Client: A methionine sits among leucines on an exposed helix of my target, demethylspheroidene O-methyltransferase from an unclassified Candidatus Hydrogenedentes organism. What does a minibinder need there?

The target, possibly a single domain, is: MLDLAGGPGTYGITFQQQHPELHVTLFDRPEVVTIAREQVSEAGLSSRFSFIGGDCICDDLGNGYDLVFLSNIIHSFGTEENAGLMRRAYDALVPGGTLIIKDFILDNDRQGPAYGLMFALQMLVHTTAGNTYSFEEIQRWTDAAGFRQGESISLTPQTRLWIARK

The 74-residue starting binder is: EPRFYRKLAKFLLKLLENGDDESVDDLIDFVHKSKFGDDELEKINKIVKKLIKGRLPPSRRREFKETLFRLAKL

Here is the predicted structure of the unmutated complex.
């Protein structure tokens, strides 16, 4: 599993604890990886984790993953960067591998949820290219990258998933 | 809450289009009557600063305005 832009490791740690045989590679900027190493060590999971320090837009992600998990990161980038990120995630996966995207994803008419619209206001003022995106916009990027069998899951207005297969 | 986001969006739209003292005073009155947490107040303050200074690039400003219209329709 690749925990791409995995931050302090919260999701990677949770997935590994629920699936004891899982190996997690956490990718983030070098300064974030330093924090993630400490969190993973404190959880007693260091033998189940690998770490890559880099820039998710341009640096080598590794390869051979059965799962790529993108959490709370696509809102930081624009359309061009996200389209590239999907292609990079596709290349990092084995055939039949799965991409999971978790974010403040909008309905296809872009009229809600309200939380996602409010979060977009913050991205529009604080980032050069960030926004929130609908399921249909994400589907266009993953389809263009070669993913199939896209599925949307809405758990809460703040927690929405796009799931696709290589 | 949808009603809250609709009201906030209408005040921000007024500020975005007019940029006058009345628009600022109306927003201040709304914020004062609302029970915002410190984190929410800081986020709103940063948005207001950007709108007053007119620093958004044209394409970002258009998207911001369209997002406000969507919020105002909730």

Consultant: That methionine, Met118, forms a nonpolar strip with Leu117, Leu121, Leu124 and Val125, which binder helices 1, 3 and 4 cover. All structures and outcomes here are computed predictions, untested by experiment. Each candidate is compared with the reference, the best design so far.

Client: What does Lys46Ser do in binder helix 3?

Consultant: It ranks far better and becomes the reference. Lysine rests against target His126, whereas serine hydrogen-bonds to both His126 and Gln122. Binder Ile47 also comes against Gln122. A short hydroxyl side chain probably suits this polar edge, letting the helix settle closer.

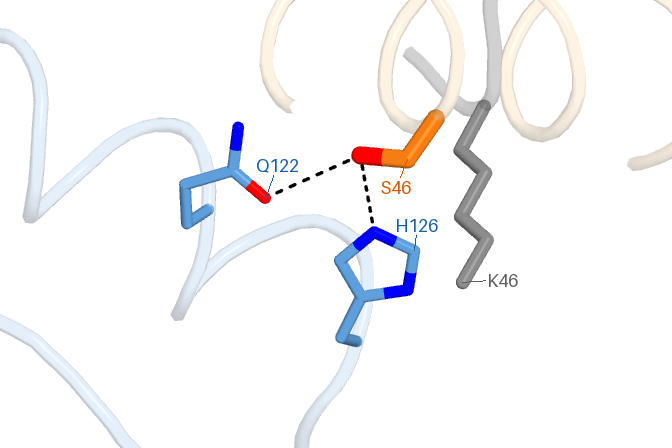
Lys46Ser, with the old side chain in gray, the new one in orange and target Gln122 and His126 in blue. These views use one predicted model apiece and draw its polar contacts as dashes; only those that persist from model to model count as bonds in the text.

Client: And Lys43Met, one turn earlier?

Consultant: A large predicted gain, so it joins Ser46 in the reference. Lys43 contacts only target Gln122, while methionine spans Tyr115, Met118, Phe119 and Gln122. Other contacts appear too, including binder Ile44 with target Met118. A flexible, uncharged chain seems well matched to this mostly nonpolar patch.

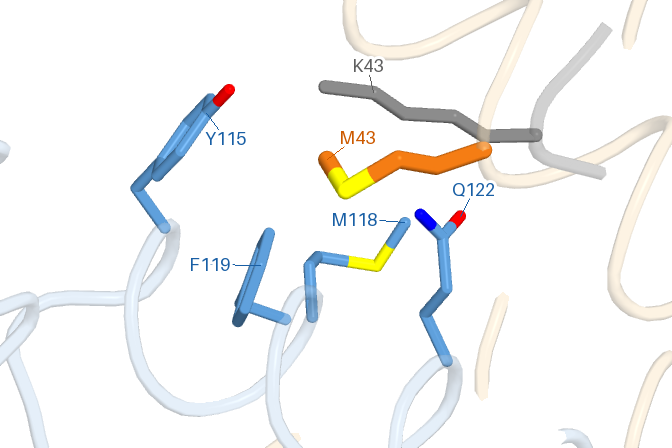
Lys43Met beside target Tyr115, Met118, Phe119 and Gln122.

Client: How does Phe64Ala in binder helix 4 fare?

Consultant: It ranks worse, and Phe64 stays. The ring covers target Leu121, Leu124 and Val125, but alanine only grazes the two leucines. Binder Leu71 also loses target Leu121. The likely cost is a gap over the nonpolar strip, which a methyl group cannot fill.

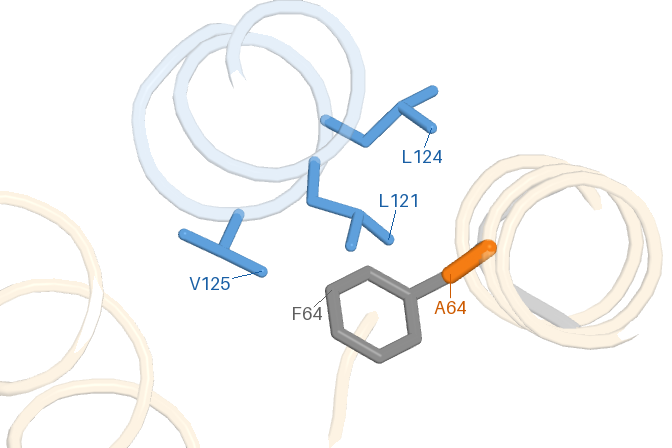
Phe64Ala with target Leu121, Leu124 and Val125.

Client: What about Phe64Leu?

Consultant: Predicted affinity is lower than for the reference. Leucine reaches the same target residues as the ring, but elsewhere binder Met43 loses target Tyr115, and binder Ile44 loses target Met118. A smaller, branched side chain may alter how the whole binder sits.

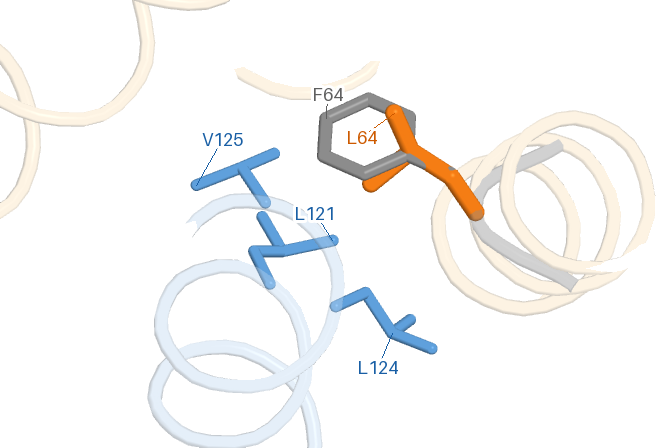
Phe64Leu facing target Leu121, Leu124 and Val125.

Client: Lys50Glu reverses a charge in binder helix 3. What follows?

Consultant: The ranking is about the same, so Lys50 remains. Either side chain lies against target Val125 and His126. That suggests the contact comes from the carbon stem they share, with the charged tip mattering little.

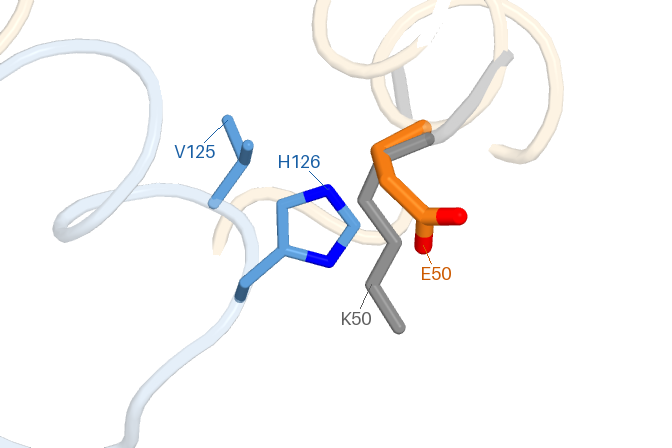
Lys50Glu next to target Val125 and His126.

Client: And removing a charge in binder helix 4, with Glu63Gln?

Consultant: No real change, and the reference stands. Glutamate has a salt bridge with target Arg110 and a hydrogen bond to Asn131. Glutamine loses both, keeping the contact with target Leu124. Those polar links may add little overall, since water competes for such groups.

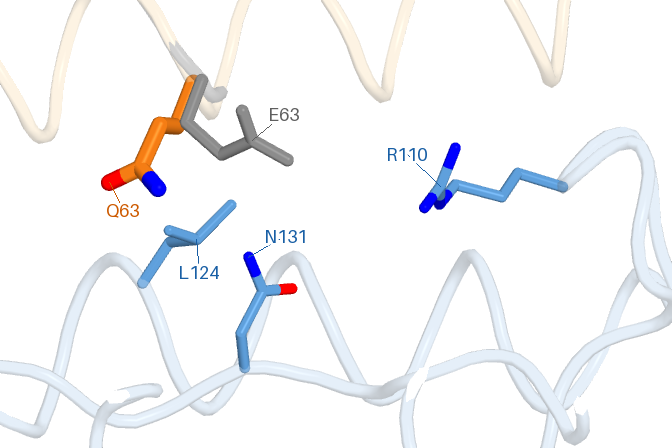
Glu63Gln with target Arg110, Leu124 and Asn131.

Client: What happens with Arg70Gly, further along that helix?

Consultant: This candidate ranks about level and is not kept. Binder Arg70 touches target Arg110, Gln111 and Leu117, putting two positive charges close together. Glycine hardly reaches them. Binder Glu63 also loses its salt bridge, and binder Arg60 its hydrogen bonds to target Thr127. Relief from repulsion might offset these losses.

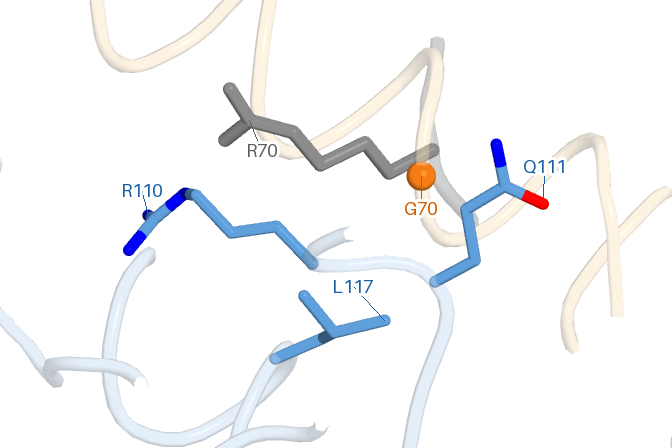
Arg70Gly near target Arg110, Gln111 and Leu117.

Client: How about a nonpolar residue there, Arg70Leu?

Consultant: Predicted affinity is essentially unchanged. Leucine keeps contact with target Arg110 and Leu117 without the like charge, but gives up Gln111. The binder's Glu63 salt bridge goes, as does a hydrogen bond from its Arg60 to target Thr127, so this may be another even trade.

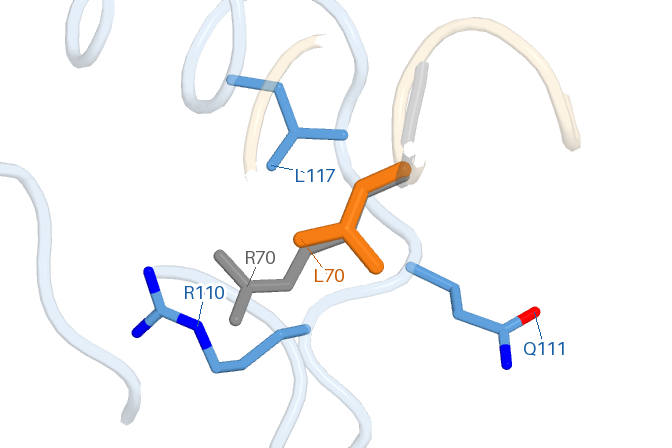
Arg70Leu beside target Arg110, Gln111 and Leu117.

Client: And an aromatic one, Arg70Tyr?

Consultant: Level again, so the reference retains Arg70. Tyrosine keeps and loses the same contacts as leucine. With such different side chains ranking alike, the simplest inference is that this position contributes little.

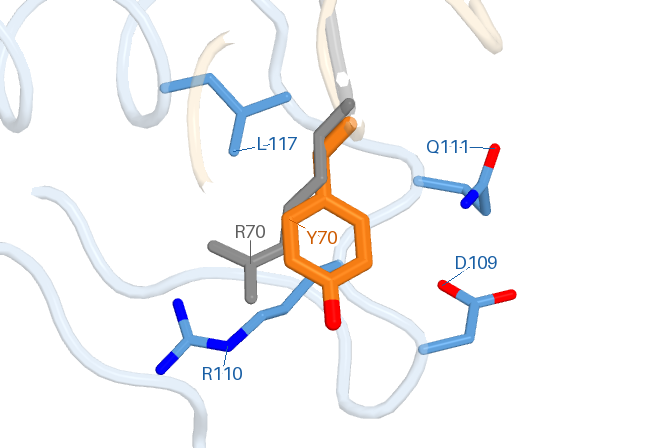
Arg70Tyr with target Asp109, Arg110, Gln111 and Leu117.

Client: What does Leu68Phe do in binder helix 4?

Consultant: It brings a large predicted loss and is dropped. Leu68 sits against target Leu121, but with phenylalanine the binder cannot be placed reliably, so there are no new contacts to interpret. The ring may be too bulky for the space, though that is conjecture.

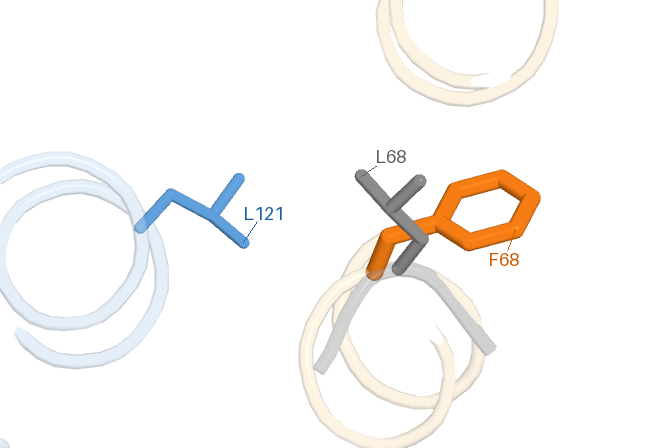
Leu68Phe and target Leu121.

Client: What about Leu74Gln, at the binder's C-terminus?

Consultant: It ranks much like the reference and is not carried forward. Glutamine preserves leucine's contact with target Ala114 and adds a hydrogen bond to the backbone of target Gln111. Meanwhile, binder Leu71 trades target Leu121 for Ala114. A new bond at a chain end, which is often mobile, may be worth little.

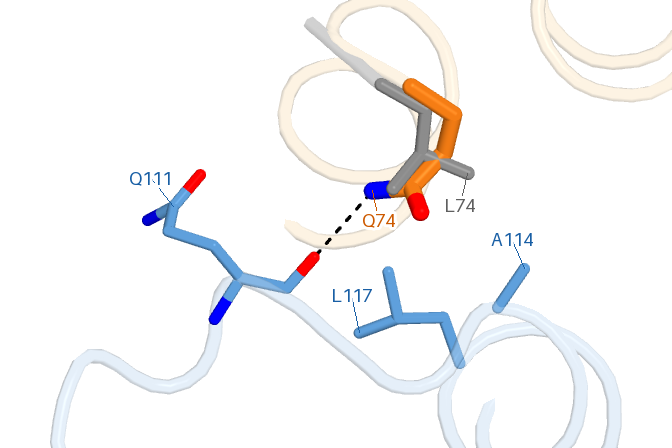
Leu74Gln near target Gln111, Ala114 and Leu117.

Client: Back in binder helix 3, how does Met43Tyr compare?

Consultant: It ranks far worse, so Met43 stays. Tyrosine still touches target Met118 and Gln122 and hydrogen-bonds to the Met118 backbone, but loses Tyr115 and Phe119. Binder Leu8 and Ile44 also come away from target Met118. The rigid ring apparently cannot follow this surface as methionine does, and like the original lysine it carries a polar tip.

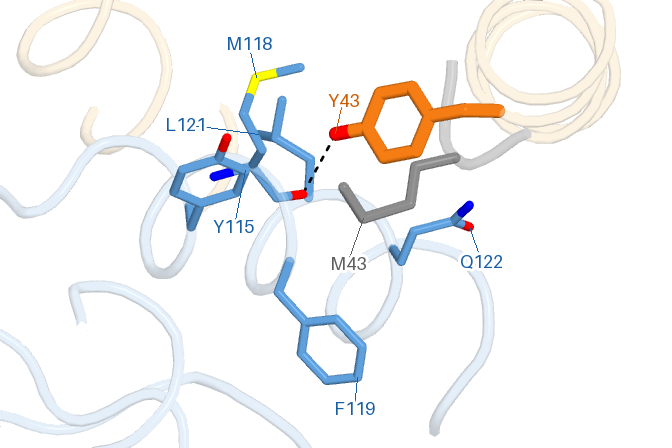
Met43Tyr with target Tyr115, Met118, Phe119, Leu121 and Gln122.

Client: What comes of the mutation Lys50Met?

Consultant: Neither a predicted gain nor a loss, and the reference is unchanged. Methionine lies on target Val125 and His126, just as lysine and glutamate do. This supports the idea that a carbon stem suffices here, whatever the charge.

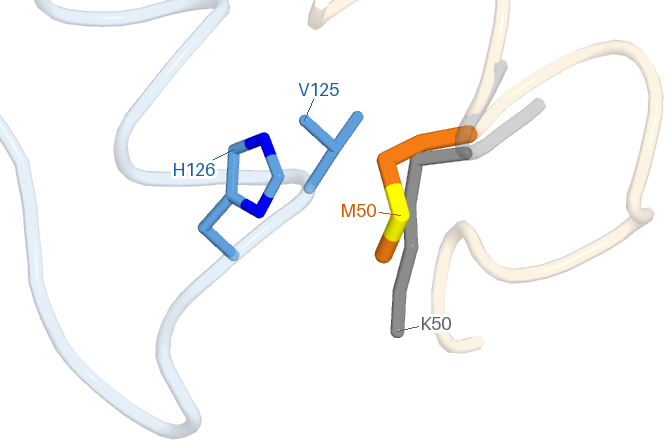
Lys50Met beside target Val125 and His126.

Client: And Glu40Leu, early in binder helix 3?

Consultant: That is a predicted loss, so Glu40 is kept. Glutamate rests on target Tyr115, while leucine contacts Met118 instead. The swap does not clearly explain the result, but it cautions against assuming that more nonpolar surface always helps.

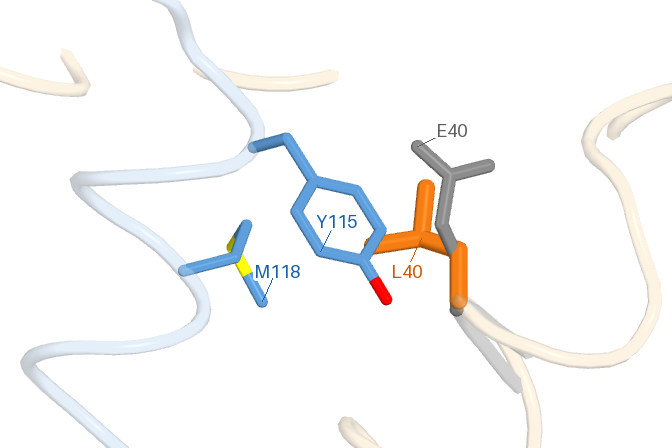
Glu40Leu with target Tyr115 and Met118.

Client: How does Leu12Lys in binder helix 1 turn out?

Consultant: Predicted affinity is far lower, and Leu12 stays. Leucine only brushes target Leu121, and lysine makes no consistent target contact. However, binder Tyr5 loses target Ala114 and Met118, and binder Leu8 loses Met118 too. Leu12 probably supports the binder's own core, where a charge could displace helix 1.

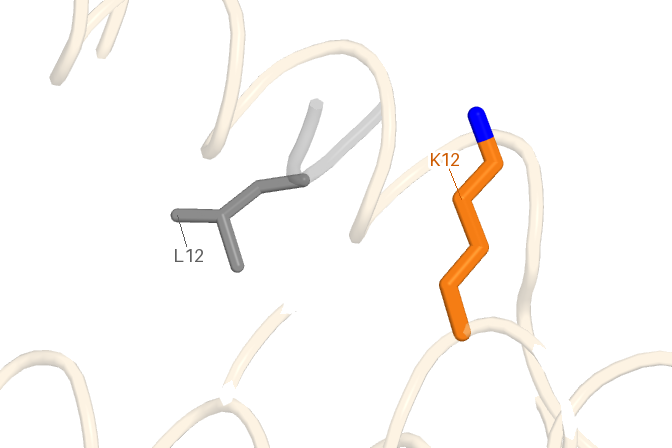
Leu12Lys, with the old binder laid onto the new pose and no target residue close enough to draw.

Client: What about Phe64Met in binder helix 4?

Consultant: This candidate ranks worse and is set aside. Methionine keeps target Leu121 and Val125 but misses Leu124. Since alanine and leucine also fall short, the breadth of the phenylalanine ring seems to count beyond nonpolar character alone.

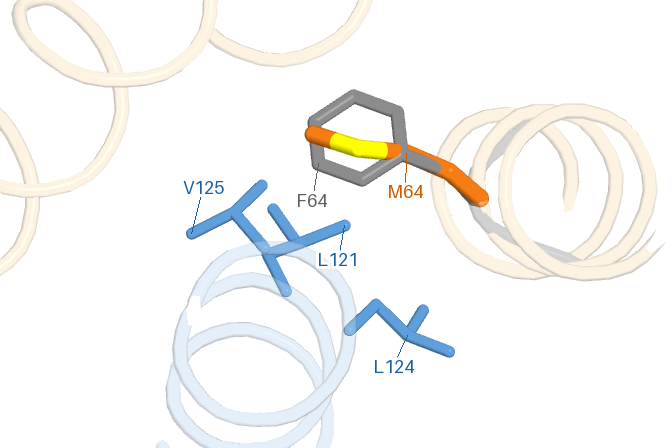
Phe64Met against target Leu121, Leu124 and Val125.

Client: Which design is best overall?

Consultant: The one carrying Lys46Ser and Lys43Met. It ranks far better than the start, and its interface is predicted with confidence.

Its sequence is: EPRFYRKLAKFLLKLLENGDDESVDDLIDFVHKSKFGDDELEMINSIVKKLIKGRLPPSRRREFKETLFRLAKL

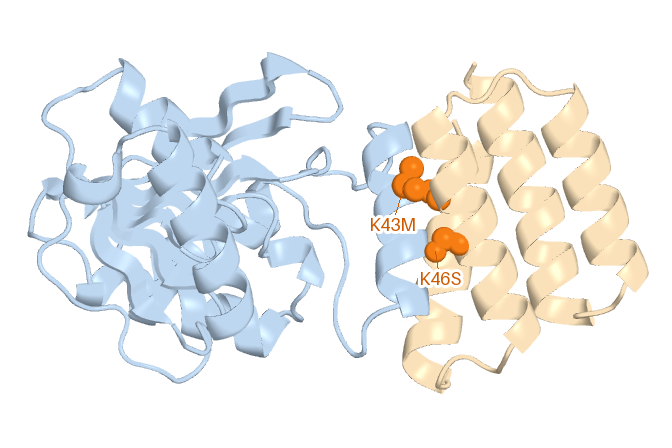
The whole final complex, with the target in pale blue, the binder in pale orange and Lys43Met and Lys46Ser as orange spheres.

Client: So what does this target want from a binder?

Consultant: The predictions favor a flexible nonpolar side chain at binder position 43, reaching target Tyr115, Met118 and Phe119, and a small hydrogen-bonding one at 46, beside target His126. They also favor a broad ring at 64, over target Leu121, Leu124 and Val125, with leucines at 68 and 12.

Binder Tyr5, Leu8, Ile47, Thr67 and Leu71 help cover the nonpolar strip, and binder Arg60 hydrogen-bonds to the target backbone at Met123, Thr127 and Gly130, though no mutation tests these directly. Binder positions 50, 63, 70 and 74 tolerate the substitutions tried, without a predicted gain.

The predictions argue against shrinking binder Phe64, placing tyrosine at 43 or phenylalanine at 68, putting lysine at 12, or replacing Glu40 with leucine. Across the nonpolar strip, they appear to reward matching shape more than added bulk.